Designing a minibinder against a bacterial CHAP domain-containing protein

The chemical problem at this site was to cover exposed hydrophobic side chains on the target's strands while also satisfying the backbone groups, hydroxyls and mixed charges around them. Burying nonpolar surface generally helps binding, but each polar group buried along with it needs a partner to replace the water it loses.

Target sequence: MSDPNIQKLLKETYLKAIENSVGSRLFNSVLVKFKDTGKIADVLGSGTYSCAFFVSSILYLFQSIDRPHTTVASVIKSLDANKCWSRVDPNKIEAGDVIFWEKIKFDDDSENAHVGFAISENEAISTDYRQKNVARHTIIREGAKRNVDSVYRYSWPDMSS

Starting binder, 63 residues: DDYEDDVNQFAKVFVKYSKSPKSALKNLLEFLDILLKQGMLGKDMTKEKRIRLAKKGVKKALQ

Predicted complex (target, then binder):
């Protein structure tokens, strides 16, 4: 086979998808039906608890994990079990990294961890539980004391063949 | 407590939409079992851990 002229830019396409998700409500909902009453509920609170589903859906779309998740803990365990994902120093965050933040208390007094994407050393994209959409923000939001717990980086496959 | 927050979030929904606290616990455990079977929970979410966390979450949601 001759030397190919076309190179797919997989990481760059992934970063573009993350950027283009800003403002989206696509990942707000997972619906369940209670068969005994016929009622339908949104287990993600219509965007309140959507961070894991957002992040894992993007990761799944780019084949970096094997399924989407609805819990932060299952995303962490999926990354820990995957040889192509590794923990990195939180002081050396790069675009495309997956960031896990410490728990904070929401307006309803629940304590919730958080997950999002780094788009640079200083900025992130994640769901915002008050806006109920995907939002851009600084990794350490001004006026909010929310520490980074861990950071993960994917080893993108070699596309040079 | 790695799943505790997420189970507490689910419990709030299941308490609101179920006929009683007992049925909320049953429905929540069924949902967690569905997630496990779909590979959406870690292998460490044993039956005992799911029961413990679901009971805790339902109790908290009723407060």
């Amino acid at each position: 086979m001759s030397d190919p002229n076309i190179q797919k830019l997989l990481k760059e396409t992934y970063l573009k998808a993350i950027e283009n998700s800003v403002g989206s409500r696509l990942f707000n909902s997972v619906l369940v039906k209670f068969k005994d009453t016929g009622k339908i509920a949104d287990v993600l609170g219509s965007g309140t608890y959507s961070c894991a589903f957002f992040v894992s859906s993007i990761l799944y779309l780019f084949q970096s994990i094997d399924r989407p998740h609805t819990t932060v803990a299952s995303v962490i365990k999926s990354l820990d079990a995957n040889k192509c994902w590794s923990r990195v120093d939180p002081n050396k965050i790069e675009a495309g990294d997956v960031i896990f933040w410490e728990k904070i208390k929401f307006d309803d007094d629940s304590e919730n961890a958080h997950v999002g994407f780094a788009i640079s050393e200083n900025e992130a994209i994640s769901t915002d539980y008050r806006q109920k959409n995907v939002a851009r923000h600084t990794i350490i939001r001004e006026g909010a004391k929310r520490n980074v717990d861990s950071v993960y980086r994917y080893s993108w496959p070699d596309m040079s063949s | 407590d790695d799943y505790e927050d997420d189970v507490n979030q689910f419990a709030k929904v299941f308490v609101k939409y179920s006929k009683s606290p007992k049925s909320a616990l049953k429905n929540l455990l069924e949902f967690l079992d569905i997630l496990l079977k779909q590979g959406m929970l870690g292998k460490d979410m044993t039956k005992e851990k799911r029961i413990r966390l679901a009971k805790k979450g339902v109790k908290k949601a009723l407060q």

No binding was measured, and every structure and effect described here was computed.

In the starting model, the binder's first helix laid F10, V13, F14 and Y17 across the target's F34 and V43 region, joined by N27 and F31 from the second helix. Acidic binder residues paired with the target's K77 and K103. Each variant was built on, and compared with, the best design up to that point, called the template.

1. Taken alone, M40H was predicted to bind far less tightly than the template. The binder's loop residue M40 had rested against the target's H69 and made a backbone hydrogen bond to the target's S74. With histidine, the binder could not be placed reliably. A rigid, polar ring may fit this spot less well than a flexible methionine.

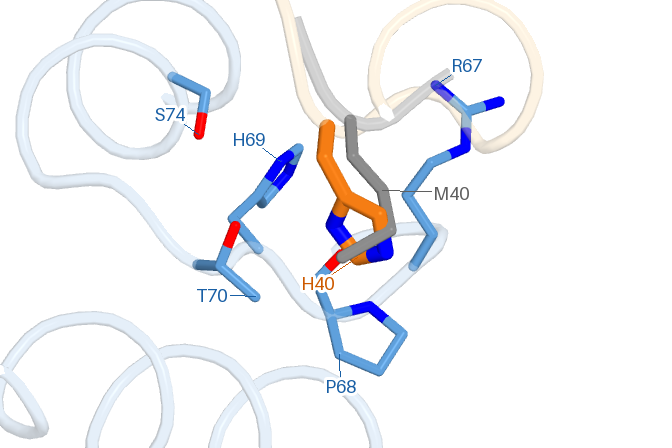
M40H near the target's R67, H69 and S74, with the old side chain in gray, the new one in orange and target residues in blue. Only one of the repeated predictions is pictured each time, with dashes for its possible hydrogen bonds; the text follows the consensus of the predictions, so the two can differ.

2. For D2P, F10A and Y17N together, the computed outcome was strongly negative, with no dependable binding position. In the template, D2 formed a salt bridge with the target's K77, F10 covered its V43 and T71, and Y17 lay on its F34, K39 and A41. A charge and two aromatic rings went at once, so no single change could be blamed.

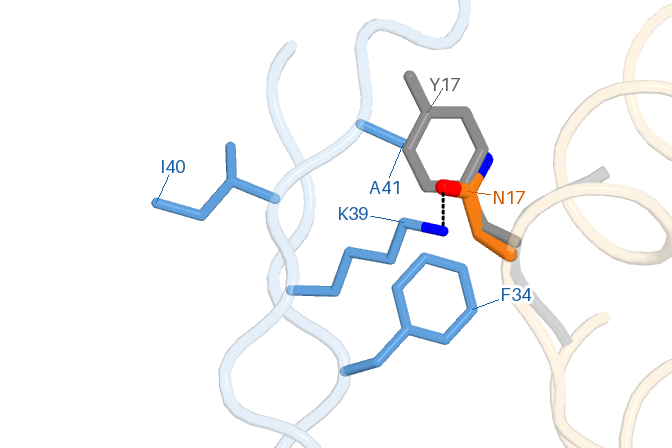
Y17N beside the target's F34, K39, I40 and A41.

3. With N27H, G42S and D44K, the modelled binder appeared to bind more tightly. On the second helix, H27 kept asparagine's contact with the target's F34 and added packing and a hydrogen bond to the target's D36, a pairing that suits a polar ring. In the loop, S42 settled against the target's K77, which glycine had only grazed, while K44 gave up the salt bridge to that lysine and found no lasting partner.

Elsewhere, the binder's D2 gained packing on the target's K77, Y3 a hydrogen bond to its S74, and D6 one to its A73 backbone, while K19 lost touch with its D36. Credit could not be divided among the three changes, and all were carried into the new template.

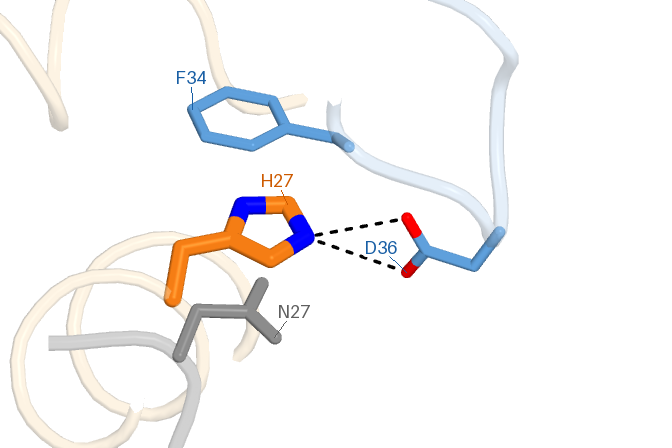
N27H beside the target's F34 and D36.

4. F10S on its own was expected to bind much less tightly than the template. The phenylalanine had sat against the target's V43, T70 and T71, and serine left the model without a convincing complex. A small hydroxyl side chain probably could not cover the valine and the threonine methyl groups as the ring had.

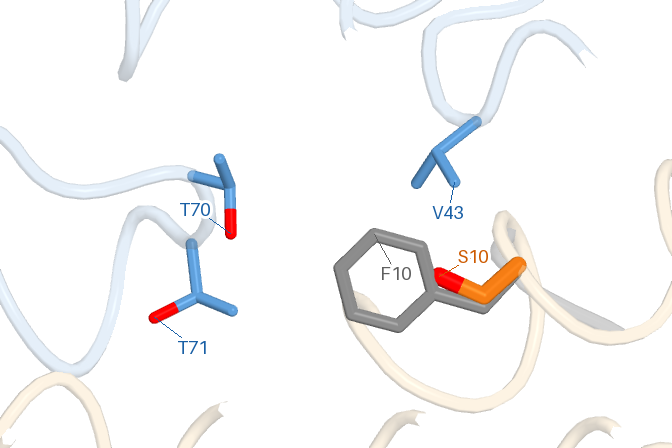
F10S overlaid on the template's pose, with the target's V43, T70 and T71.

5. The computed effect of V13L was negative for binding. Leucine touched the same target residues as valine, V43 and Y49, but the binder's D6 lost its hydrogen bonds to the target backbone at V72 and A73. The extra bulk may have nudged the first helix, disturbing polar contacts two turns away.

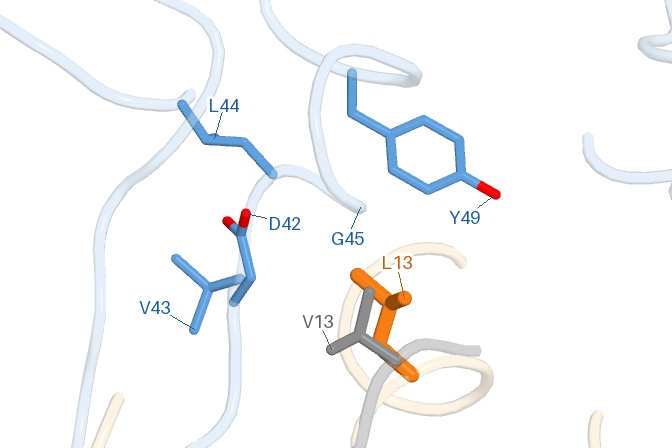
V13L near the target's V43, G45 and Y49.

6. With Q9F, predicted binding was far weaker, and no reliable pose emerged. Q9, on the first helix, had leaned on the target's Y49. Pairing one aromatic ring with another can be favorable, but this position may need glutamine's slimmer shape and neutral, polar amide.

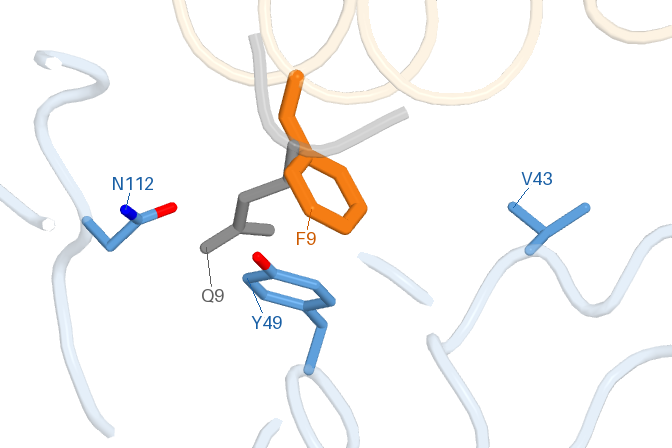
Q9F among the target's V43, Y49 and N112.

7. The variant combining Q9R, V13H and Y17R was predicted to bind much less tightly than the template, and its position was uncertain. Q9 had contacted the target's Y49, V13 its V43 and Y49, and Y17 its F34 and A41. Lining this largely nonpolar face with two arginines and a histidine plausibly made it costly to bury, though the individual effects were not separated.

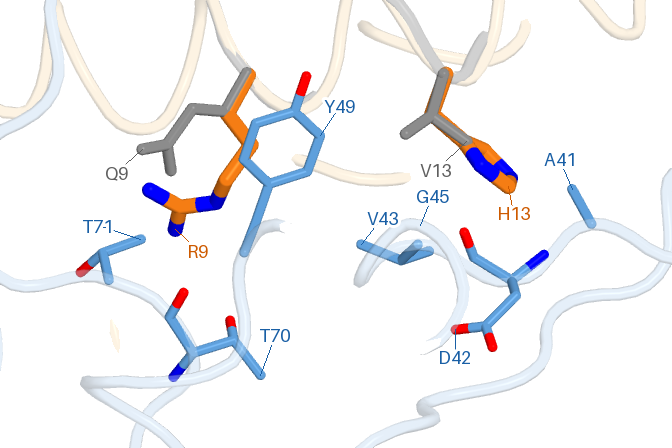
Q9R and V13H superimposed on the template's pose, near the target's V43, Y49 and T71.

8. K12R, F14L and G39A gave a sharply negative computed outcome, with no settled pose. K12 had formed a salt bridge and a backbone hydrogen bond with the target's D108, F14 had covered its F34 and V43, and G39 had only brushed its R67 and H69. The changes looked conservative, yet arginine alters hydrogen-bond geometry, leucine lacks a flat ring, and alanine restricts a loop more than glycine. Any of these could have mattered.

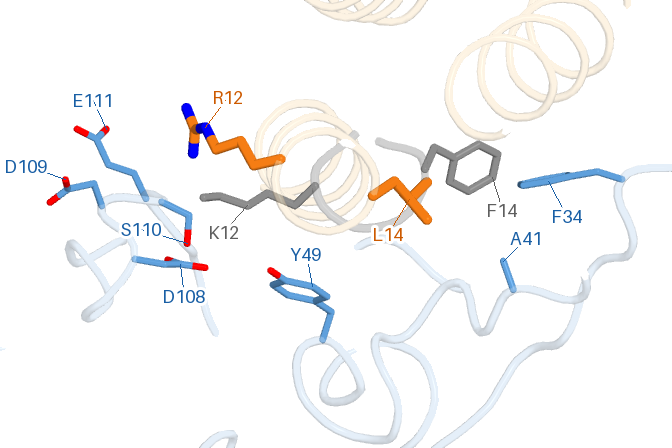
F14L and K12R overlaid on the template's pose, with the target's F34, Y49 and D108.

9. With D6Y, S18D and F31I, the binder appeared far weaker in the prediction and could not be docked with confidence. D6 had packed against the target's T71 and accepted hydrogen bonds from its V72 and A73 backbone, a job well suited to a compact carboxylate and hard for tyrosine to copy. F31 had covered the target's V32 and V43, while S18 hardly reached its F34. The D6 and F31 changes were the likelier causes, but neither was isolated.

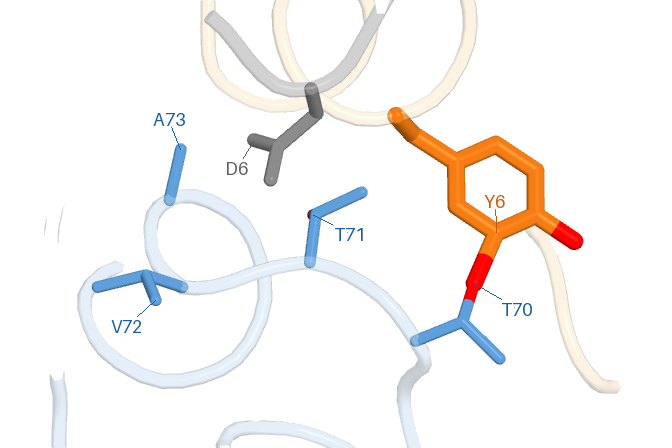
D6Y next to the target's T70, T71, V72 and A73.

10. Together, Y3F, F31M and G39Y were expected to bind far less tightly than the template, and the model offered no trustworthy complex. Y3 had lain on the target's T71, A73 and K77 and hydrogen bonded to its S74. Phenylalanine removed the hydroxyl, methionine replaced the ring over the target's V32 and V43, and tyrosine added bulk to the glycine loop. Their contributions remained entangled.

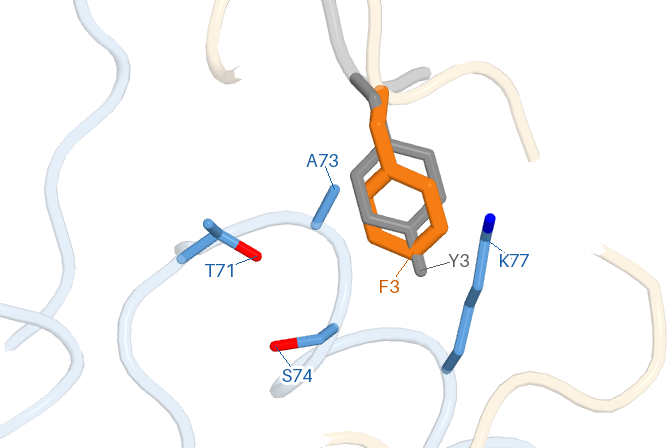
Y3F beside the target's T71, A73, S74 and K77.

11. For Y3H, D5M and F10L, the computed result was heavily negative, leaving the binder's placement unresolved. Methionine removed D5's proximity to the like-charged E111 of the target, but also its salt bridge to the target's K103. Histidine and leucine shrank the side chains flanking the target's T71. Any relief from repulsion was apparently outweighed.

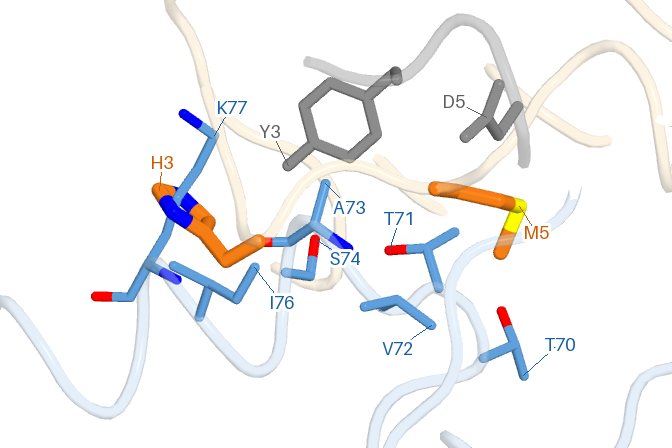
Y3H and D5M superimposed on the template's pose, with the target's T71, A73, S74 and K77.

12. With D6F, F14R and S18G, modelled binding was much weaker, without a credible pose. Phenylalanine could not accept D6's hydrogen bonds from the target backbone, and arginine put a charge where F14 had met the target's F34 and V43. Either seemed more consequential than losing the peripheral S18 side chain, though that was only an inference.

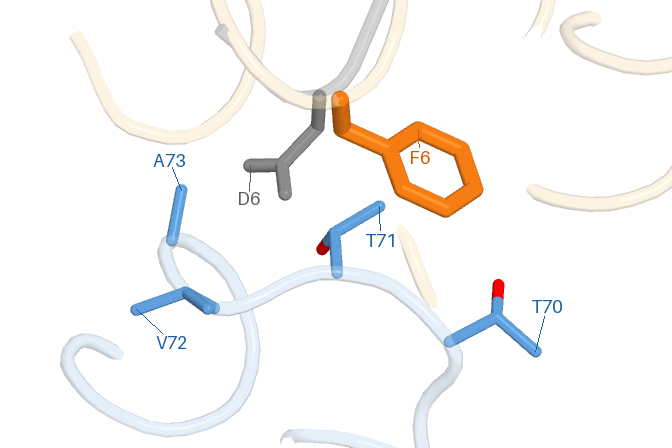
D6F overlaid on the template's pose, near the target's T70, T71, V72 and A73.

13. Taken alone, K19E was predicted to bind more tightly than the template. This loop residue touched the target's T37 both before and after, so the contacts did not explain the gain. Glutamate might suit the nearby K39 of the target, although no salt bridge appeared. The change was carried forward into the template.

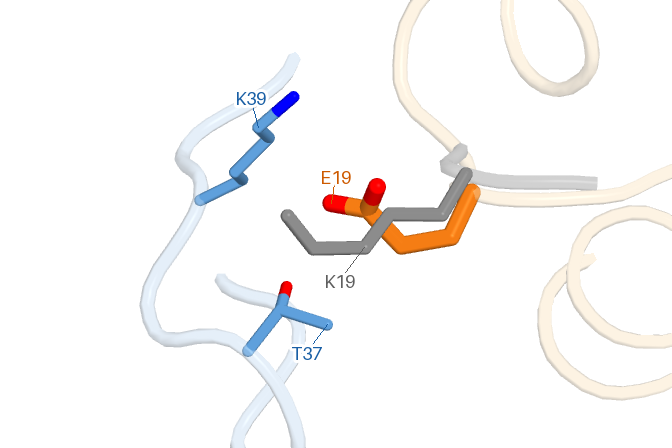
K19E near the target's T37 and K39.

14. The computed outcome of Y17V was strongly negative for binding. Tyrosine had spanned the target's F34, I40 and A41, whereas valine reached only F34. A new salt bridge between the binder's K26 and the target's D36 did not make up the difference. The short, branched side chain may have been the wrong shape to reach along the target strand.

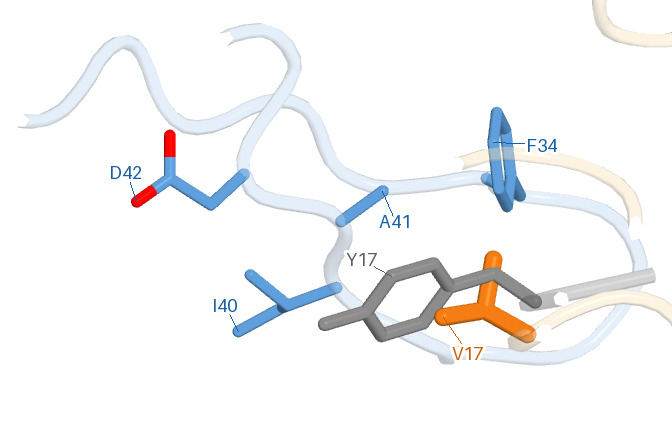
Y17V beside the target's F34, I40, A41 and D42.

15. With Y3S, G39Y and M40Y, the binder was predicted to hold on far less tightly, and its pose was unreliable. Serine removed the Y3 ring from the target's T71, A73 and K77. The tyrosines may have crowded the loop where G39 and M40 approached the target's H69. The result agreed with the earlier M40H variant, but could not be assigned to one position.

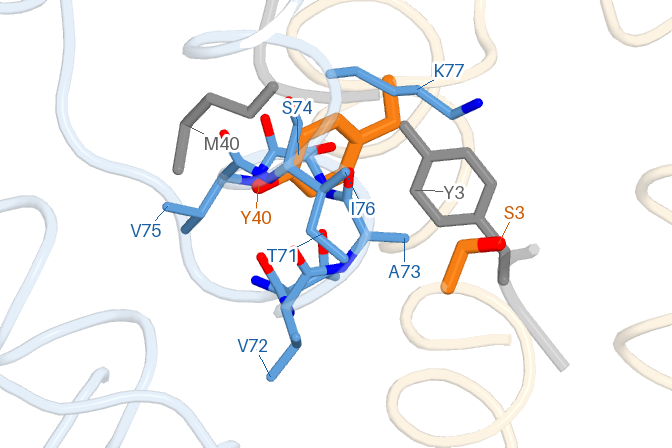
M40Y and Y3S superimposed on the template's pose, with the target's T71, A73, S74 and K77.

16. Y17N by itself was expected to bind about as tightly as the template, and was not carried forward. Asparagine gave up the target's F34 and I40, kept its A41 and picked up its K39. Compared with valine, this suggested that contact around the target's A41 mattered more than hydrophobicity as such. It also pointed toward D2P or F10A in variant 2, although that was built on an earlier template.

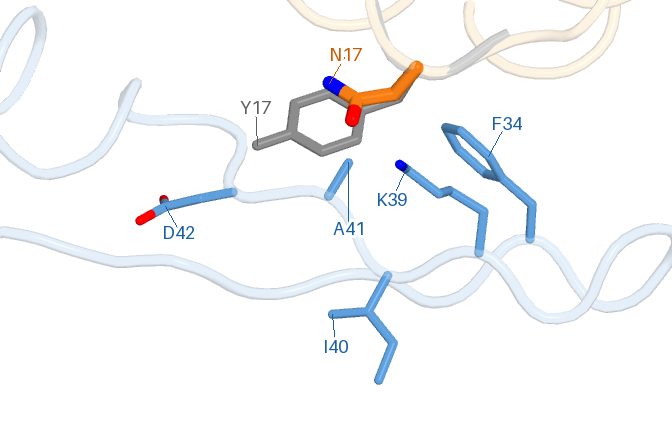
Y17N near the target's F34, K39, I40 and A41.

17. For F14K, the computed effect was severely negative, and no well-defined complex remained. F14 had packed against the target's F34 and V43, neither of which can compensate a buried charge. Because the change stood alone, it supported a need for nonpolar bulk here, consistent with the variants containing F14R and F14L.

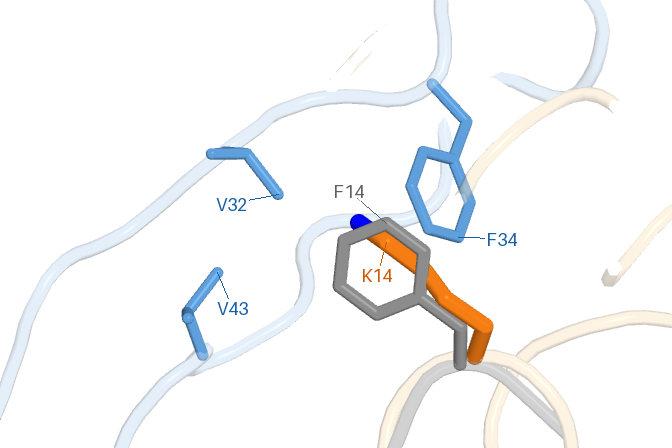
F14K overlaid on the template's pose, with the target's V32, F34 and V43.

The best design overall was variant 13, carrying N27H, G42S, D44K and K19E. It had a confidently modelled interface and was predicted to bind more tightly than the starting binder.

Final sequence: DDYEDDVNQFAKVFVKYSESPKSALKHLLEFLDILLKQGMLSKKMTKEKRIRLAKKGVKKALQ

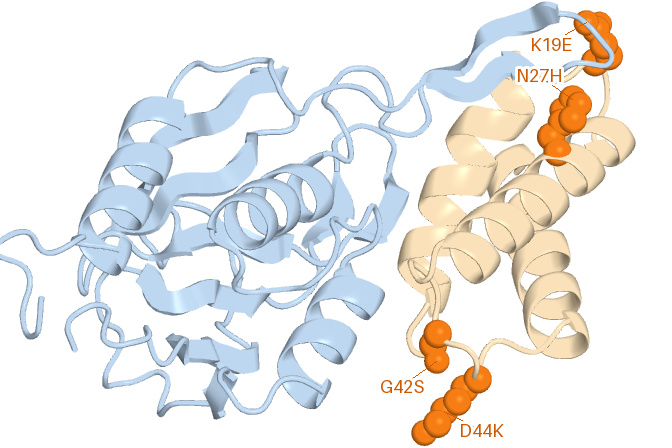
The whole final complex, with the target in pale blue, the binder in pale orange and the side chains that differ from the start as orange spheres.

The predictions favored an intact nonpolar core, with the binder's F10, F14 and F31 over the target's V32, F34, V43 and T71, and a compact V13 beside them. Around it, they favored glutamine at binder position 9 against the target's Y49 and N112, a flexible M40 against its H69, and tyrosine or asparagine at position 17 reaching its A41. The best design also kept D6 on the target's V72 and A73 backbone, Y3 at its S74, and D2 and D5 paired with its K77 and K103. Those four, like F31, were changed only in combinations, so their individual importance was less certain.

The predicted gains came at the rim: E19 near the target's T37 and, as a group, H27 bonding to its D36, S42 against its K77, and K44. The models argued against a small polar residue at binder position 10, a positive charge at 14, extra bulk at 9 or 13, valine at 17 and histidine at 40.